Binder edits against an allophanate hydrolase C-terminal domain-containing protein

The target is an allophanate hydrolase C-terminal domain-containing protein from the CS clade, possibly a single domain of it.

Target sequence: MAAKLNLVLAGAHMSGLALNHQVLGLGATLVKACKTAPLYKMYSLGPRPALIRQGADGECGHSFQVEVWAFPIERVGEFLRDGVKPPLCIGDVVLEDGSSEKGFLGEAYAVRDAEEVSSFGGWRAYLASKQ

Starting binder sequence: SKKNKDGIVYEYAIRRVKRPKQILVDALVEEFAKNGMTDEDRETIRELSAGFDAAIADLERKAQ

Every structure and effect described here is a computational prediction, and none has been confirmed by experiment.

1. What p.Glu47Leu does to predicted binding, relative to the starting baseline, is improve it. Glu47, in the binder's second helix, lies against target Ile73, and leucine keeps that contact. A hydrocarbon side chain probably suits this nonpolar partner better than a carboxylate does. In the binder's first helix, Leu28 gains contact with target Leu5, while Pro20 loses target Leu80 and Leu24 loses target Ile90. The edit is carried into the baseline.

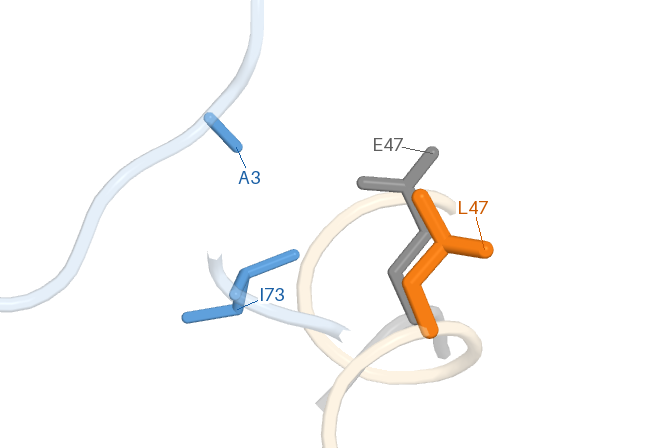
p.Glu47Leu near target Ala3 and Ile73, with the old side chain in gray, the new one in orange and target residues in blue. Throughout, dashed lines are the polar contacts of just the one model drawn; only those that persist from model to model count as bonds in the text.

2. p.Leu24Trp/p.Ala27Leu versus the baseline: a large predicted advantage to the baseline. Both positions are in the binder's first helix, where Leu24 rests against target Lys102 and Ala27 only grazes it. The mutant cannot be placed on the target with confidence. Two larger side chains may crowd this edge of the site, but the pair does not show how much either contributes. Neither edit is kept.

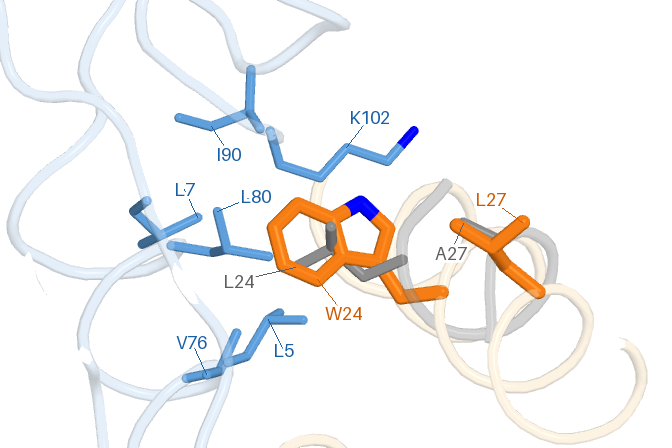
p.Leu24Trp/p.Ala27Leu with target Leu5, Leu7, Val76, Leu80, Ile90 and Lys102.

3. When it comes to p.Ala55Asp, predicted binding gets much worse. Ala55, in the binder's second helix, sits against target Arg81. Aspartate might seem a natural partner for arginine, yet no reliable complex emerges. The space may be too tight for more than a methyl group, and nearby target Glu78 could also repel the acid. Ala55 stays.

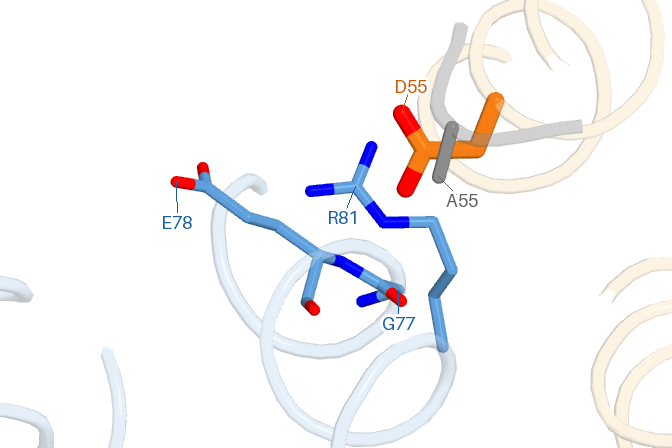
p.Ala55Asp laid onto the baseline's pose, with target Gly77, Glu78 and Arg81.

4. What p.Glu40Ile does to predicted binding is reduce it sharply. Glu40, in the binder's second helix, has only a glancing contact with target Met1, and the mutant has no dependable placement. So marginal a contact does not explain so large a loss. The baseline keeps Glu40.

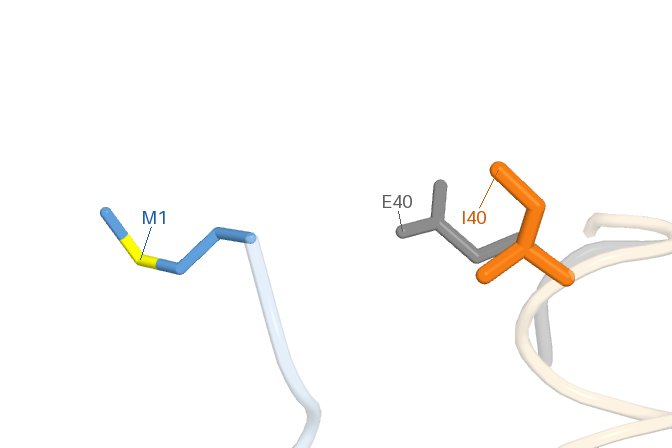
p.Glu40Ile laid onto the baseline's pose, with target Met1.

5. p.Ala55Met versus the baseline: the prediction strongly favors the baseline. Methionine replaces the binder's small contact with target Arg81 by a long, flexible, uncharged side chain, and the binding arrangement becomes uncertain. Since a neutral residue fares poorly here just as an acidic one does, size is a likelier common cause than charge. The edit is dropped.

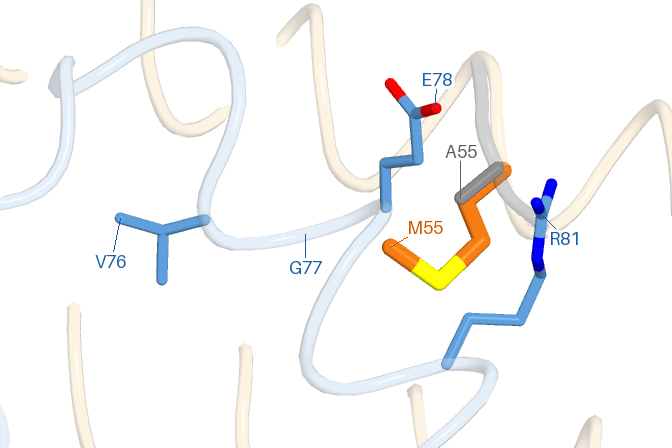
p.Ala55Met laid onto the baseline's pose, with target Val76, Gly77, Glu78 and Arg81.

6. With p.Ala27Leu on its own, binding is predicted to get much worse. Leucine in the binder's first helix merely brushes target Lys102, as alanine does. Binder Pro20 regains target Leu80, but Leu24 loses target Lys102 and Leu28 loses target Leu5. The added bulk seems to disturb how the helix sits while supplying no firm contact of its own. This edit could therefore account for the loss in mutant 2, leaving tryptophan at 24 unjudged. Ala27 stays.

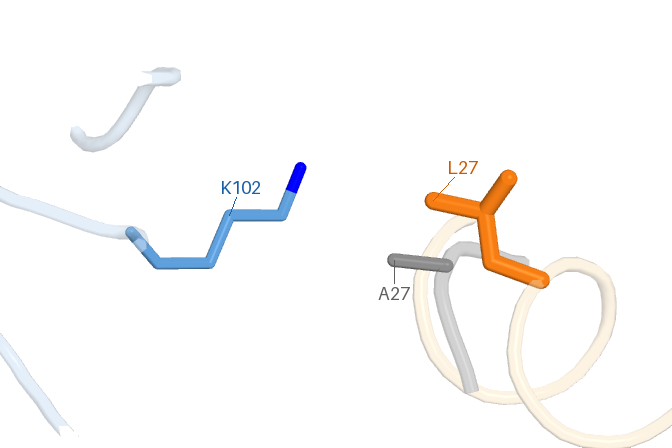
p.Ala27Leu with target Lys102.

7. The expected effect of p.Phe52Tyr on binding is a steep reduction. Phe52, in the binder's second helix, covers Val76, Gly77 and Leu80 on a target helix, where the glycine's lack of a side chain lets a ring lie close. Tyrosine adds only a hydroxyl, yet the mutant finds no convincing position. This nonpolar patch may be shaped closely to phenylalanine, with neither room nor a partner for the extra group. Phe52 is retained.

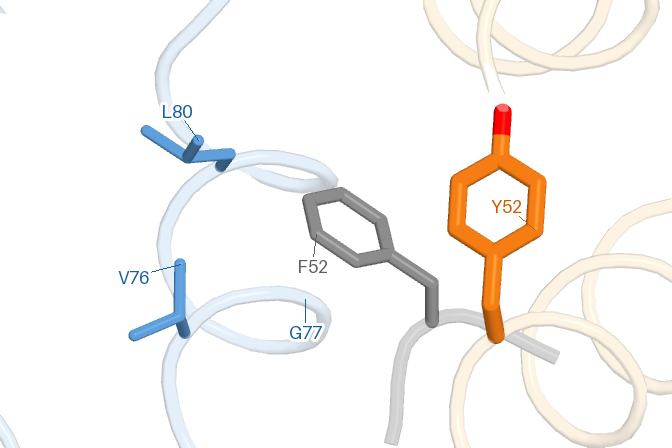
p.Phe52Tyr laid onto the baseline's pose, with target Val76, Gly77 and Leu80.

8. p.Val17Pro versus the baseline: the baseline leads by a wide margin in predicted binding. Val17, in the binder's first helix, leans on target Arg81. With proline, the complex is no longer modelled reliably. Proline lacks a backbone amide hydrogen and restricts the chain, so it may distort a helix that already contains Pro20, as well as altering the arginine contact. The edit is discarded.

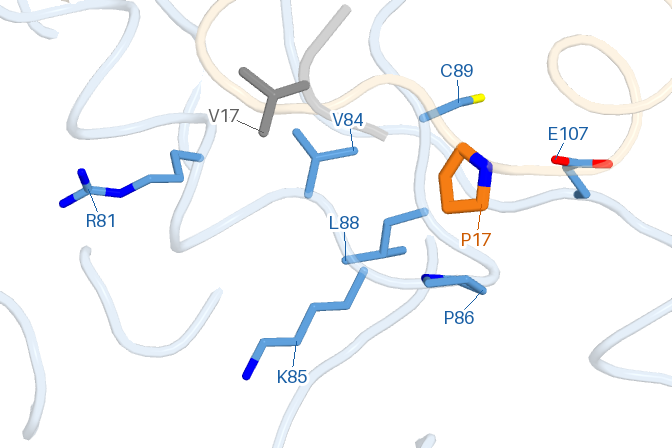
p.Val17Pro laid onto the baseline's pose, with target Arg81, Val84, Lys85, Pro86, Leu88, Cys89 and Glu107.

9. As for p.Asp58Lys, predicted binding gets far weaker. Asp58, in the binder's second helix, forms a salt bridge with target Arg81. Lysine cannot make that bridge and would bring a positive charge toward another. The mutant has no trustworthy placement, plausibly because the charge pair helps hold the helix in position. Asp58 remains.

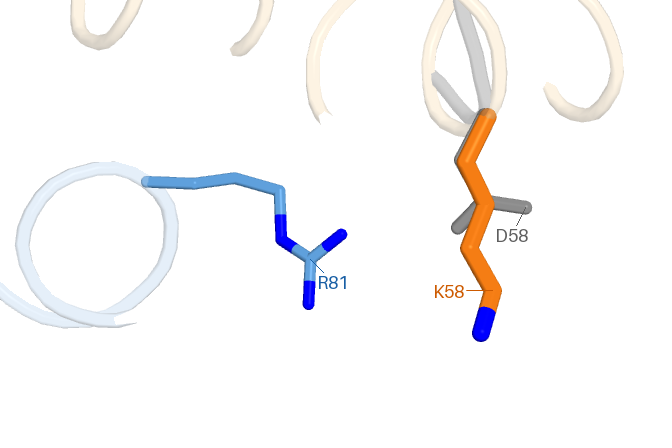
p.Asp58Lys laid onto the baseline's pose, with target Arg81.

10. What p.Ala27Ile/p.Phe52Met does to computed binding is reduce it greatly. In the baseline, binder Ala27 skims target Lys102 and binder Phe52 lies across target Val76, Gly77 and Leu80. The mutant adds bulk at the first position and trades a flat ring for a flexible chain at the second, and its position on the target is unresolved. Either edit could be responsible, although the result fits the earlier losses at both sites. Neither is adopted.

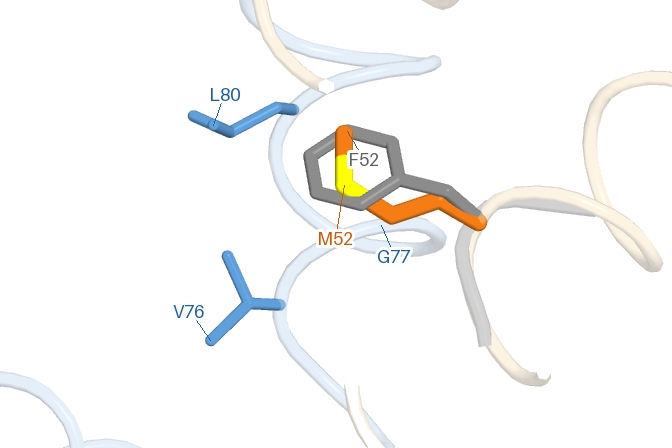
p.Phe52Met laid onto the baseline's pose, with target Val76, Gly77 and Leu80.

11. p.Ala55Leu versus the baseline: a large advantage to the baseline in modelled binding. Leucine is nonpolar and favors helices, like the alanine that meets target Arg81, but it yields no well-defined complex. Aspartate, methionine and leucine differ in charge and shape, and all are larger than alanine. The simplest inference is that the binder's second helix approaches the target too closely here to admit them. Ala55 again stays.

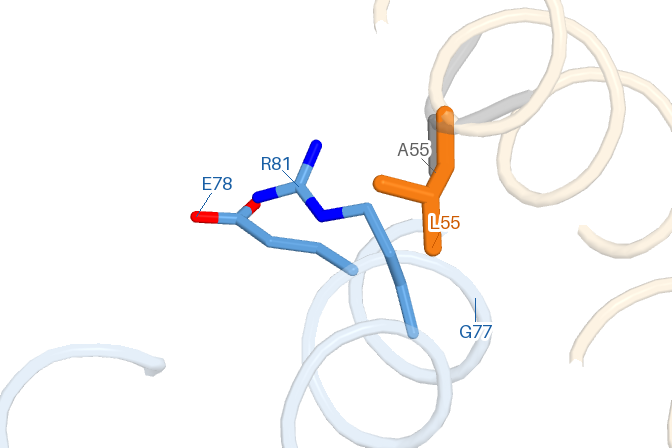
p.Ala55Leu laid onto the baseline's pose, with target Gly77, Glu78 and Arg81.

12. When it comes to p.Val9Leu/p.Tyr12Glu, predicted binding gets better. Position 9, in a binder loop, makes no consistent target contact as valine or leucine. Tyr12, in the first helix, lightly touches target Pro86, whereas glutamate has no persistent partner. The contacts do not explain the gain, and neither edit can be credited separately. Both join p.Glu47Leu in the baseline.

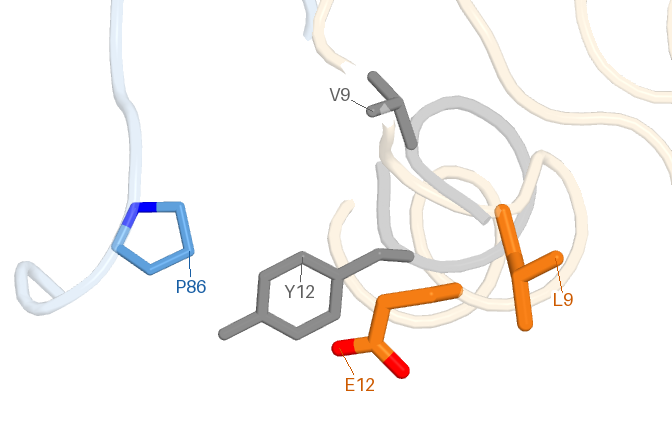
p.Val9Leu/p.Tyr12Glu with target Pro86.

13. The predicted effect of p.Gly51His is to weaken binding severely. Gly51, in the binder's second helix, just reaches target Glu74, Gly77 and Glu78. With histidine there, no credible arrangement is found. The light contacts of a glycine need not mean spare room: the two helices probably pass so closely that a ring would push them apart. Gly51 is kept.

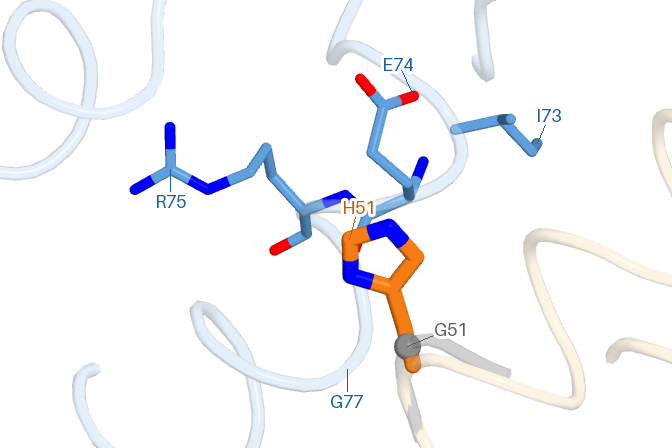
p.Gly51His laid onto the baseline's pose, with target Ile73, Glu74, Arg75 and Gly77.

14. p.Leu48Tyr/p.Ala55Leu versus the baseline: predicted binding heavily favors the baseline. In the binder's second helix, Leu48 nestles against target Ile73 and Val76, and Ala55 against target Arg81. The mutant cannot be positioned with any certainty. Tyrosine may be too large or polar for that aliphatic patch, but p.Ala55Leu alone already causes a large loss in mutant 11, so this pair says little about position 48. Both edits are dropped.

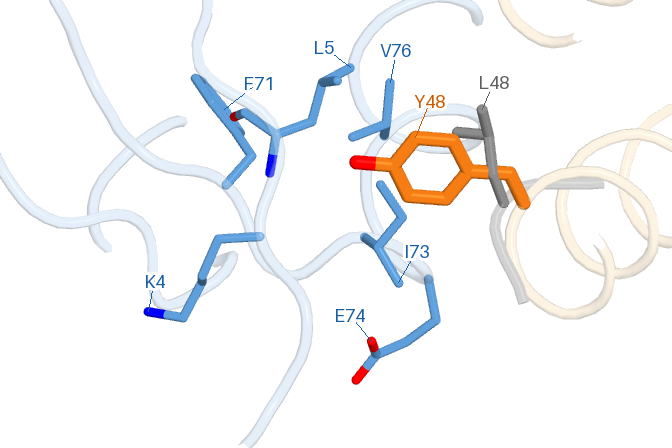
p.Leu48Tyr laid onto the baseline's pose, with target Lys4, Leu5, Phe71, Ile73, Glu74 and Val76.

15. With p.Arg16Val, binding is predicted to get better. Arg16, in the binder's first helix, contacts target Pro86 in the baseline, and its hydrogen bond to the target Val84 backbone in the starting design is already gone. Valine lies against both Val84 and Pro86. A compact nonpolar side chain probably fits this target loop better, and it removes a positive charge near target Lys85. Binder Asp6 also gains contact with target Lys85, Ile23 with target Lys102, and Leu48 with target Leu5. The edit enters the baseline.

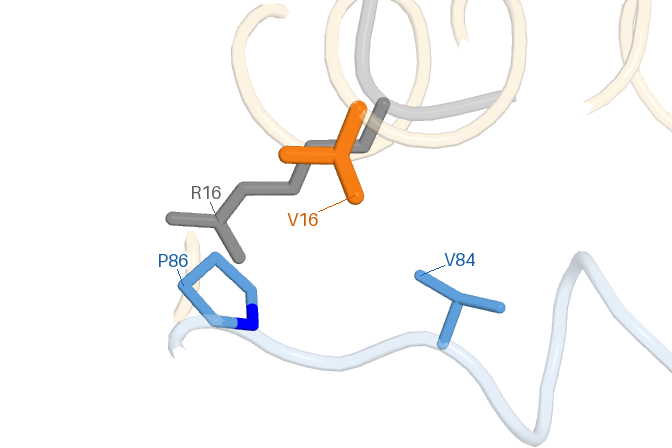
p.Arg16Val with target Val84 and Pro86.

16. What p.Asp58Val does to predicted binding is reduce it substantially. Valine removes the acid that pairs with target Arg81, and the modelled complex becomes unreliable. Unlike lysine, valine brings no repelling charge, so the missing salt bridge is the likeliest explanation common to both mutants. Asp58 stays.

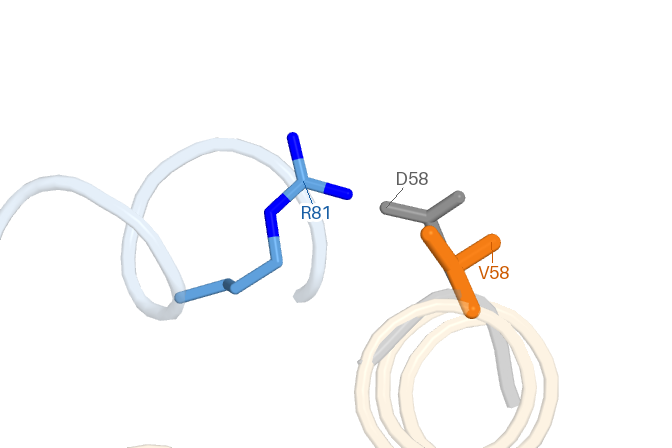
p.Asp58Val laid onto the baseline's pose, with target Arg81.

The best design overall is mutant 15, carrying p.Val9Leu/p.Tyr12Glu/p.Arg16Val/p.Glu47Leu. Its predicted binding is far better than that of the starting design, and its interface is modelled with confidence.

Final binder sequence: SKKNKDGILYEEAIRVVKRPKQILVDALVEEFAKNGMTDEDRETIRLLSAGFDAAIADLERKAQ

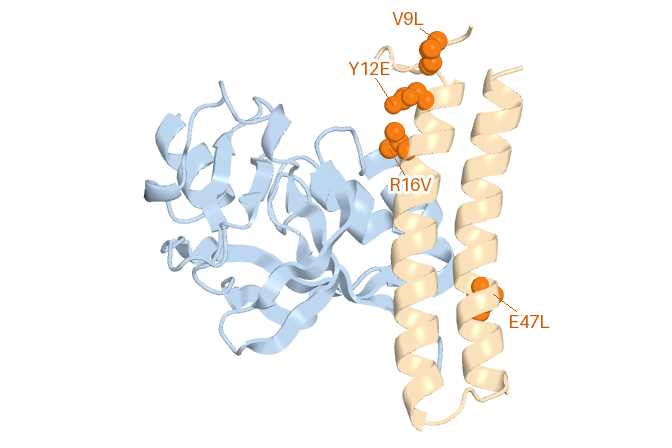
The whole final complex, with the target in pale blue, the binder in pale orange and the side chains that differ from the start as orange spheres.

The predictions favor a closely fitted, largely nonpolar face against the target's helical residues Ile73, Val76, Gly77 and Leu80. On the binder's second helix, Thr44 meets target Ala3 and Ile73, Leu47 also meets Ile73, and Leu48 spans target Leu5, Ile73 and Val76. Phenylalanine is favored at 52, over the other three helical residues. Beside it, the binder appears to need very small residues, glycine at 51 and alanine at 55. Target Arg81 is best served by an acid at binder position 58, with Val17, Ala55 and Leu59 lying against the arginine.

On the first helix, the predictions favor valine over arginine at 16, facing the target's Val84 and Pro86, while Asp6 in the binder's loop forms a salt bridge with target Lys85. Nonpolar binder residues cover the target's strands: Pro20 and Ile23 on Ile90, Ile23 and Leu24 on Lys102, and Leu28 on Leu5. Leu9 and Glu12 are supported only as a pair.

The predictions argue against enlarging binder positions 27, 51 or 55, adding a hydroxyl to Phe52, putting proline at 17 or removing the acid at 58. They also disfavor isoleucine at 40, for reasons the contacts leave open. Added hydrophobicity is favored where a charged side chain already lies against a nonpolar part of the target, as at binder positions 16 and 47.